Minibinder design against a DUF1805 domain-containing protein

Target, a DUF1805 domain-containing protein from the PVC group: MKPALEDISLQELEVEGCRLHALRFILQGVPCLLVAGESAFVGCGAFDIHTFGRLGVPAAKVMGVSTIEDLLEATIAESNDLARKRGVVEGMSVKAAARLL

Starting binder, 73 residues: VDEELVEKILRVIEKAFAKAYAKASTSENPLEKWKKAVEMIIKAVKKMAEAAEEGDEEAIEEIEEEMIEMFED

Folding the sequences together gives this model.
Amino acid sequence: MKPALEDISLQELEVEGCRLHALRFILQGVPCLLVAGESAFVGCGAFDIHTFGRLGVPAAKVMGVSTIEDLLEATIAESNDLARKRGVVEGMSVKAAARLL
Amino acid sequence: VDEELVEKILRVIEKAFAKAYAKASTSENPLEKWKKAVEMIIKAVKKMAEAAEEGDEEAIEEIEEEMIEMFED
Repeated sequence: MKPALEDISLQELEVEGCRLHALRFILQGVPCLLVAGESAFVGCGAFDIHTFGRLGVPAAKVMGVSTIEDLLEATIAESNDLARKRGVVEGMSVKAAARLL
Repeated sequence: VDEELVEKILRVIEKAFAKAYAKASTSENPLEKWKKAVEMIIKAVKKMAEAAEEGDEEAIEEIEEEMIEMFED
């Protein structure tokens, strides 16, 4: 029987002079990652960014990451409309987008 | 892996994060308010994971309601 939630970590990060909060946990073997700035999120593929958009939150996602370090180096695969309006668009690295989060 | 449980937990987490973030974004101190909300959500998710491991469905529902209510007022 697997535990429902493992390896929970919450860290403060400084990326390009910007403070971000990074959350990682494993939910029944699925790595779930989210990085939050003051105004927007970037998450792994486990999170539905369109749900965030419907609830008023700018969000973008990356694919194929399992650590926060991987997420920061990753390229944004998809952005919801609110994130695009902030300039957080597909093809940006997460690090490059940090000032817009 | 109980895929239905994983899906349920993720959908609750998404709603809680979105609600907390929307409230934080309109506050005087958005990142600080968001940080506190995340800490509360993490504690609730830990409790939900423990309840799920014990098979206590009533506890899971109570924690879900608490998480959603955290960010209504």

The site was a largely hydrophobic face of the target, made of strand residues such as L10, L23, F25, L27 and F41 and helix residues F52 and L55. Loops bordered it, including the N-terminal stretch, G37 to A40 and A46 to D48. The starting binder laid its first two helices across this face, with helix 1 running from target Q28 toward V57 and helix 2 from target E38 toward A4. All structures and effects on binding described here were predicted by computer, not measured at the bench.

Design 1. I to M at position 42 came out ahead of the starting binder in the prediction. In helix 2, I42 had rested against target I8 and L23, whereas M42 reached L5, I8 and F25. The longer, unbranched side chain probably fitted this hydrophobic hollow more easily. This became the working design.

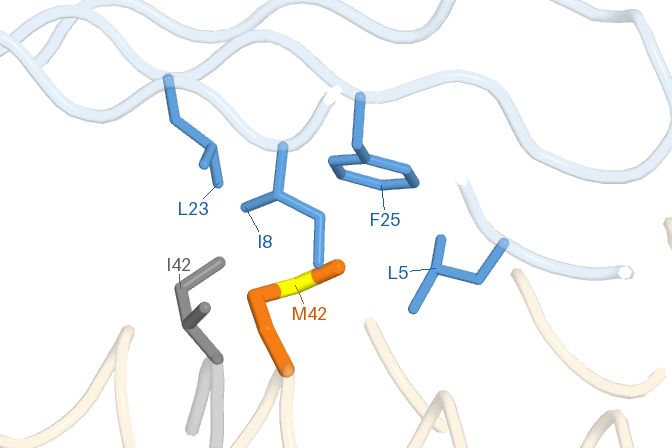
I to M at binder position 42 beside target L5, I8, L23 and F25, with the old side chain gray, the new one orange and target residues blue. Dashes in these pictures mark polar contacts in a single prediction; the text counts only contacts that most of the models share.

Design 2. V to M at position 1, V to Y at position 6 and E to N at position 14 together came out ahead in the prediction. At the N-terminus, M1 lay against target Q28, which valine had only grazed. In helix 1, Y6 kept the contacts with target L27 and Q28 and added V30. E14 had hydrogen-bonded to the backbone of target D48 but held a negative charge near that acidic residue. Neutral N14 kept the bond, added one to the A46 backbone and touched F47. Relief of charge repulsion plausibly helped, though no substitution was tested alone. All three were carried forward.

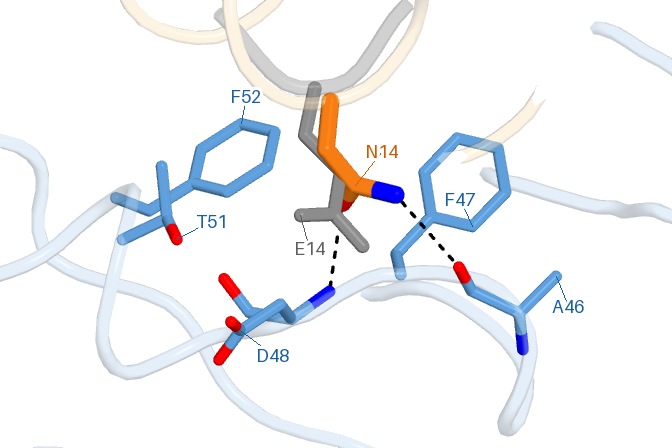
E to N at binder position 14, with target A46, F47, D48, T51 and F52.

Design 3. With V to L at position 45, the binder came out ahead of the working design in the prediction. Both side chains touched target L5 from helix 2, and a few contacts elsewhere disappeared, so the contacts did not explain the gain. Leucine may have filled the space more snugly, and it generally favors a helix more than valine does. L45 joined the working design.

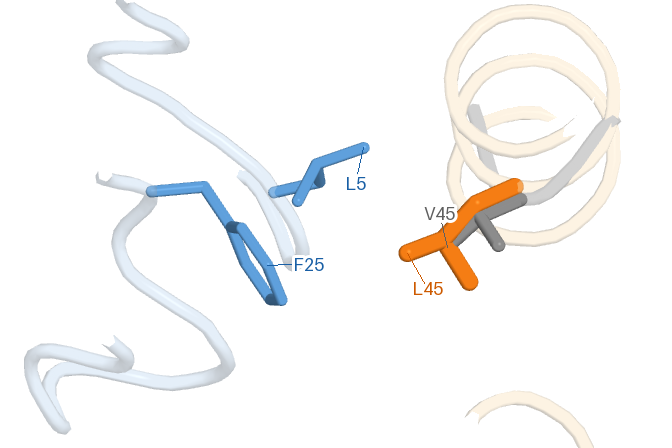
V to L at binder position 45, with target L5 and F25.

Design 4. L to S at position 31 left the prediction about level. Near the start of helix 2, L31 had spread across target R19, H21, G37 and E38. Serine touched only H21, but hydrogen-bonded to it. At this polar edge, the bond may have made up for the lost packing. The working design kept L31.

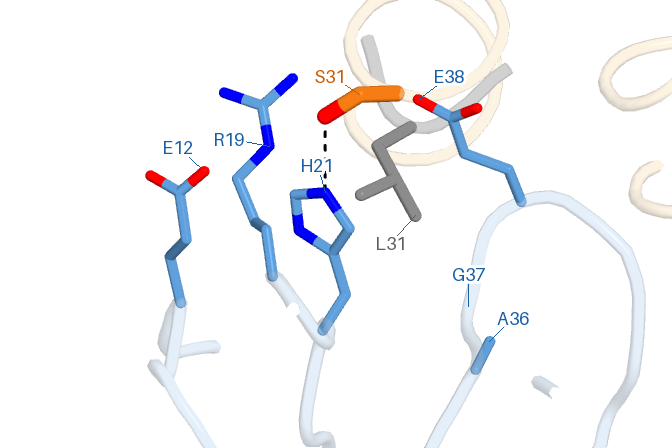
L to S at binder position 31, with target E12, R19, H21, A36, G37 and E38.

Design 5. K to V at position 19, Y to M at position 21 and S to M at position 25 came out far behind in the prediction. Position 19 only brushed target L55 with either residue, while M25 gained contact with target S39, V57 and P58. In helix 1, Y21 had sat among target A36, S39, A40, F41 and V57, hydrogen-bonding to the backbone of G37, S39 and A40. Methionine kept most of the packing but lost F41 and the hydrogen bonds. That was the likeliest cause, although this design could not separate the substitutions. None was kept.

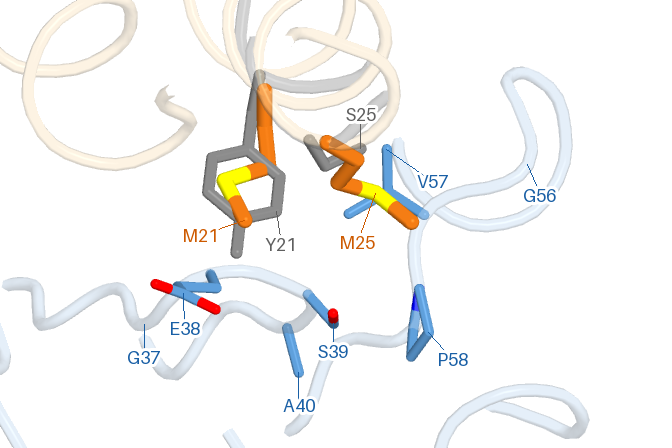
Y to M at binder position 21 and S to M at position 25, with target G37 to A40 and G56 to P58.

Design 6. K to I at position 15, L to S at position 31 and A to V at position 49 came out about even with the working design in the prediction. I15 skimmed target T51 and L55, where lysine had made no lasting contact, and S31 again traded packing for a hydrogen bond to target H21. V49, in helix 2, added target L5 to its contact with A4. Meanwhile binder D2, Y6 and I9 lost contacts around target L27 to V30, so gains and losses may have cancelled. The working design stood.

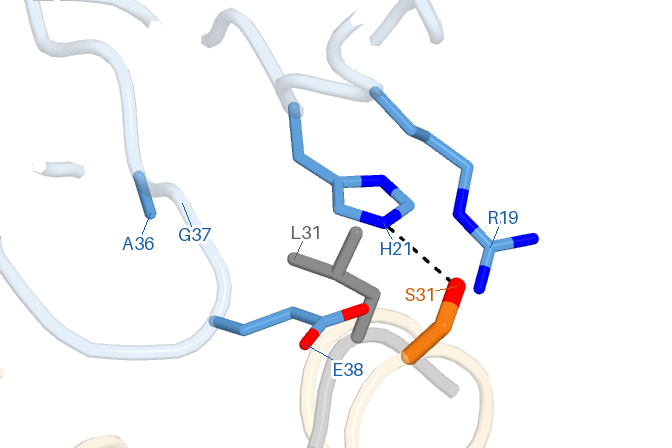
L to S at binder position 31, with target R19, H21, A36, G37 and E38.

Design 7. E to K at position 62 made no real difference in the prediction. This helix 3 position had no persistent contact with the target in either form, which probably explains why reversing its charge mattered so little. E62 stayed.

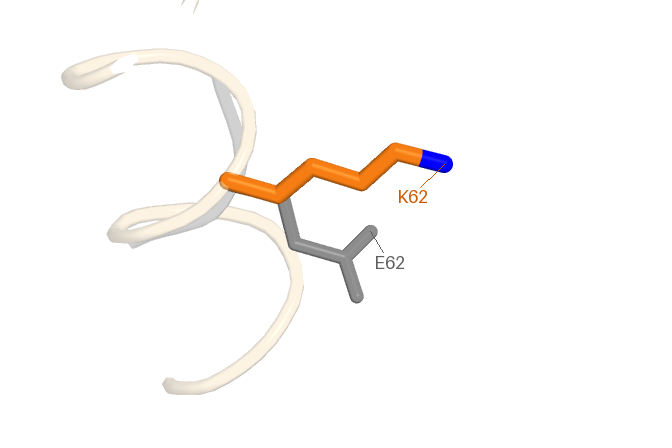
E to K at binder position 62, with no target residue near enough to draw.

Design 8. A to L at position 18 put the binder far behind in the prediction. A18, in helix 1, had sat against target F52. Leucine touched L55 as well, but binder N14 lost its packing with target F47 and D48, and binder Y21 lost target A36. The extra bulk probably wedged the helix away from the surface, disturbing the residues a turn to either side. Alanine was retained.

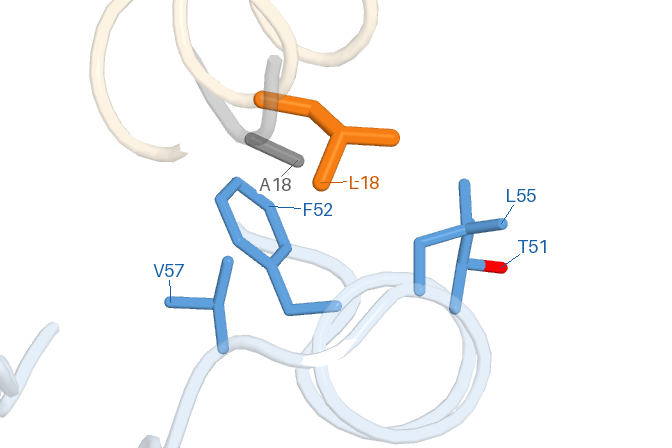
A to L at binder position 18, with target T51, F52, L55 and V57.

Design 9. P to S at position 30 came out far behind in the prediction. At the start of helix 2, proline had leaned on target E38, which serine hardly reached. Contacts also shifted at the far end of the site, where binder Y6 lost target V30. So small a local loss did not readily explain the result; proline's rigid ring may have helped set the position of the helix. P30 remained.

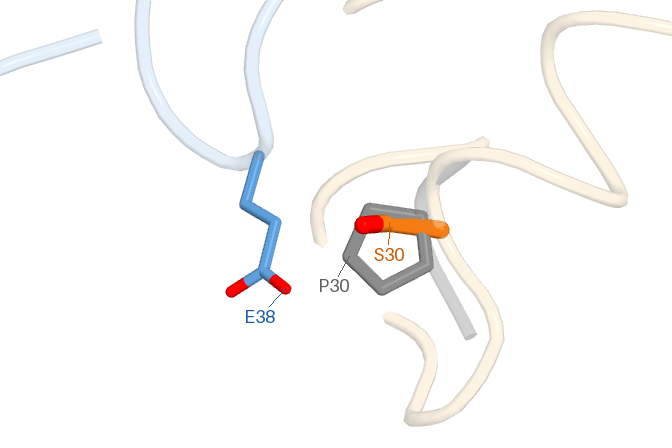
P to S at binder position 30, with target E38.

Design 10. After F to W at position 17, the design fell far behind in the prediction. From the middle of helix 1, F17 had contacted target L23 and F47. Tryptophan kept L23 but exchanged F47 for F25, and binder W34 lost target F41. The larger ring probably could not fit this hydrophobic space without displacing its neighbors. It was not carried forward.

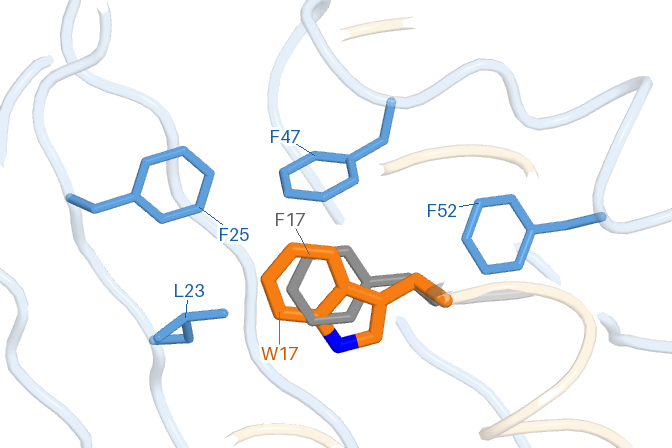
F to W at binder position 17, with target L23, F25, F47 and F52.

Design 11. D to S at position 2, L to I at position 10 and A to V at position 49 finished roughly level in the prediction. In the N-terminal loop, S2 lost the backbone hydrogen bond that D2 had made to target Q28. In helix 1, I10 only grazed target L27 and A46, whereas leucine had sat firmly against A46. V49 again reached target L5, perhaps offsetting these losses. The working design was unchanged.

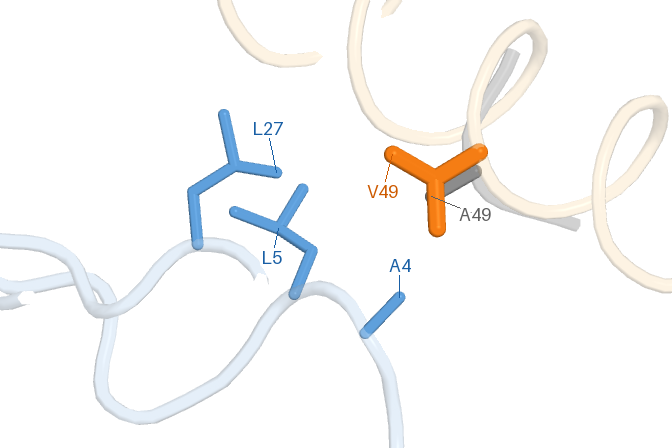
A to V at binder position 49, with target A4, L5 and L27.

Design 12. V to Y at position 38, M to L at position 42 and A to S at position 49, all in helix 2, came out far behind in the prediction. Y38 touched the same target residues as valine, L10 and L23, with much more bulk. L42 lacked methionine's contact with target L5. S49 hydrogen-bonded to the backbone of target A4, while binder E53 lost its own bond there. Crowding at 38 or shorter reach at 42 could have been responsible, but neither was isolated. All three were dropped.

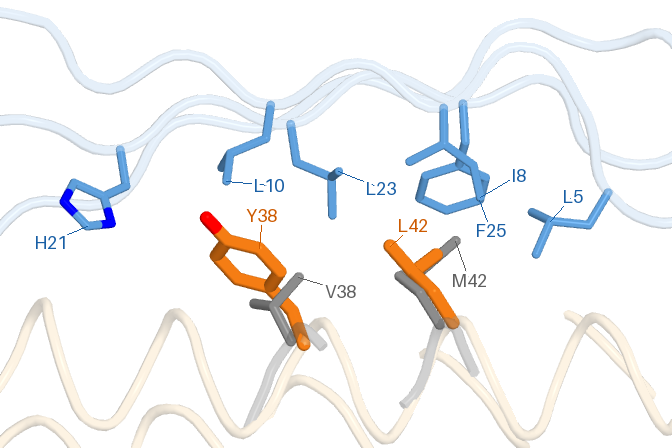
M to L at binder position 42 and V to Y at position 38, with target L5, I8, L10, H21, L23 and F25.

Design 13. D to G at position 2 came out behind in the prediction. The backbone hydrogen bond to target Q28 disappeared, as did the contact between binder M1 and Q28. Design 11 had lost the same bond with no net cost, so glycine's flexibility may have been the added problem, loosening the N-terminus. D2 was kept.

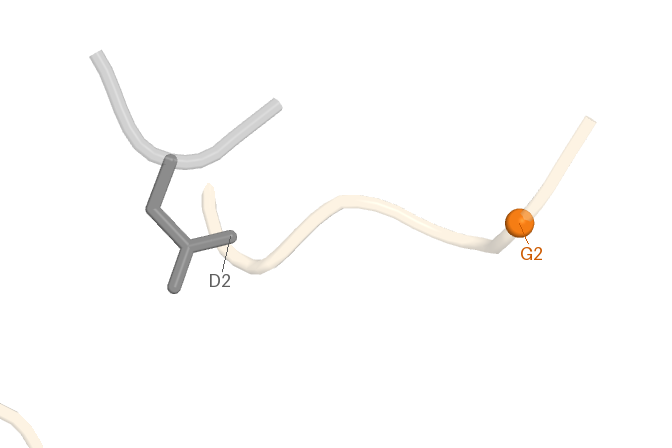
D to G at binder position 2, with the old binder laid onto the new pose and no target residue near enough to draw.

Design 14. The prediction placed Y to V at position 21 far behind the working design. Valine touched only target S39 and V57, losing A36, A40, F41 and the hydrogen bonds to the loop backbone. This single substitution supported the reading of design 5: the pocket appeared to need both a long aromatic side chain and a hydroxyl at its tip. Tyrosine stayed.

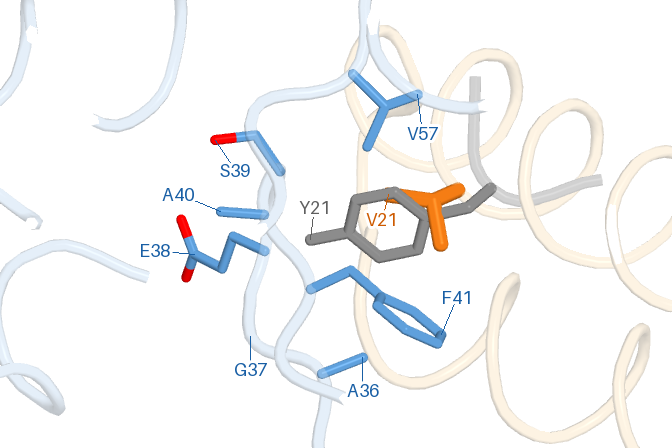
Y to V at binder position 21, with target A36 to F41 and V57.

Design 15. With M to Q at position 1, the binder came out behind in the prediction. Methionine had lain against target Q28, but glutamine found no stable partner, and binder D2 lost its bond to Q28 too. Although similar in length, the polar side chain probably preferred solvent and let the terminus drift. The working design kept M1.

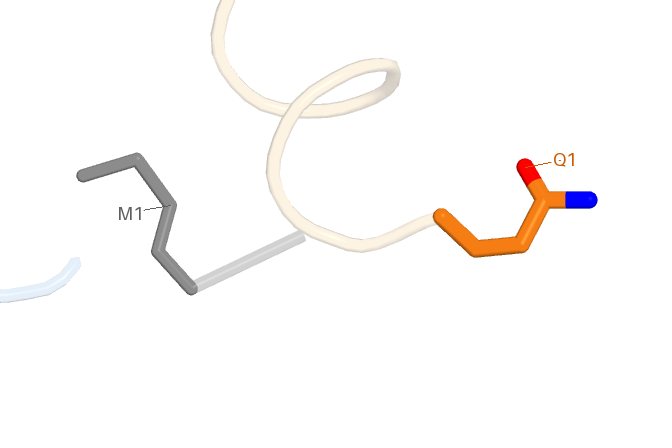
M to Q at binder position 1, with the old binder laid onto the new pose and no target residue near enough to draw.

Design 16. I to W at position 9 came out behind in the prediction. In helix 1, tryptophan kept isoleucine's contact with target L27 and added A4. However, binder I13 lost target F25, and binder E53 lost its hydrogen bond to the A4 backbone, suggesting that the large ring pushed nearby residues out of place. It was not adopted.

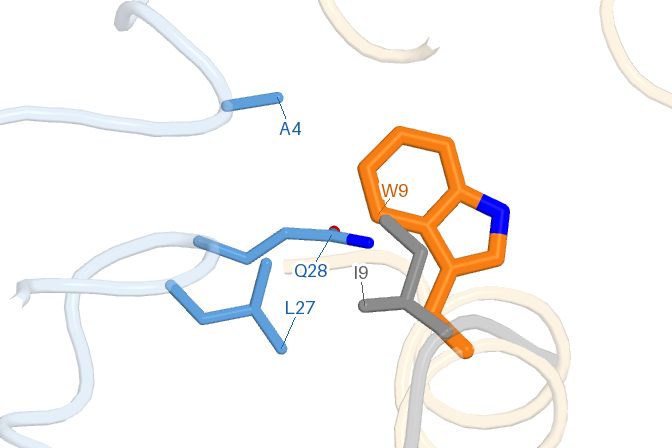
I to W at binder position 9, with target A4, L27 and Q28.

Design 17. A to F at position 18 landed far behind in the prediction. Like leucine in design 8, phenylalanine touched target L55 as well as F52, and binder N14 lost its packing against target D48. Binder W34 also lost target L34 and F41. That aliphatic and aromatic replacements fared alike pointed to size as the problem. A18 remained.

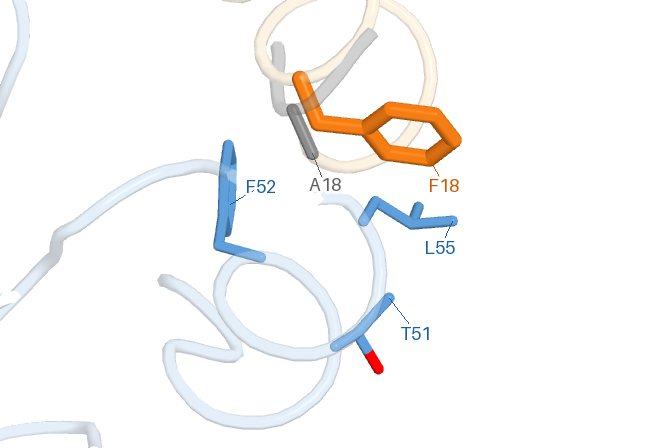
A to F at binder position 18, with target T51, F52 and L55.

The best overall was design 3, which differed from the start by M1, Y6, N14, M42 and L45. It came out far ahead of the starting binder in the prediction, and its interface was modelled with confidence.

Final binder: MDEELYEKILRVINKAFAKAYAKASTSENPLEKWKKAVEMIMKALKKMAEAAEEGDEEAIEEIEEEMIEMFED

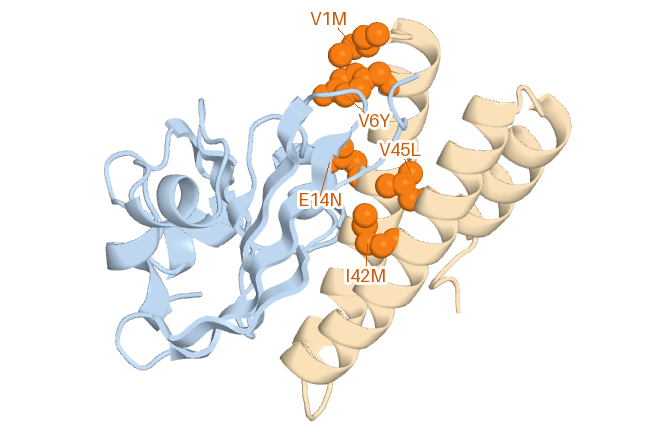
The whole final complex, with the target pale blue, the binder pale orange and side chains that differ from the start as orange spheres.

For this target, the predictions favored closely fitted hydrophobic side chains, with hydrogen bonds to the surrounding loops. On helix 1, that meant tyrosine at 21 to engage the backbone of the target's G37 to A40 loop, phenylalanine at 17 against target L23 and F47, and a small alanine at 18 facing target F52. Neutral asparagine at 14 beside target D48 and tyrosine at 6 over target L27 to V30 were favored as part of a group. On helix 2, the predictions favored proline at 30, flexible methionine at 42 and leucine at 45, the latter two meeting target L5. Binder W34 and V38 covered the target's strands, and methionine at 1 held the N-terminus against target Q28.

Serine at 31 and lysine at 62 were tolerated, as was valine at 49 in combination with other substitutions. The predictions disfavored extra bulk at 9, 17 and 18, loss of the tyrosine at 21, serine at 30, glutamine at 1 and glycine at 2. A larger side chain that reached another target residue often did so at the expense of its neighbors' contacts.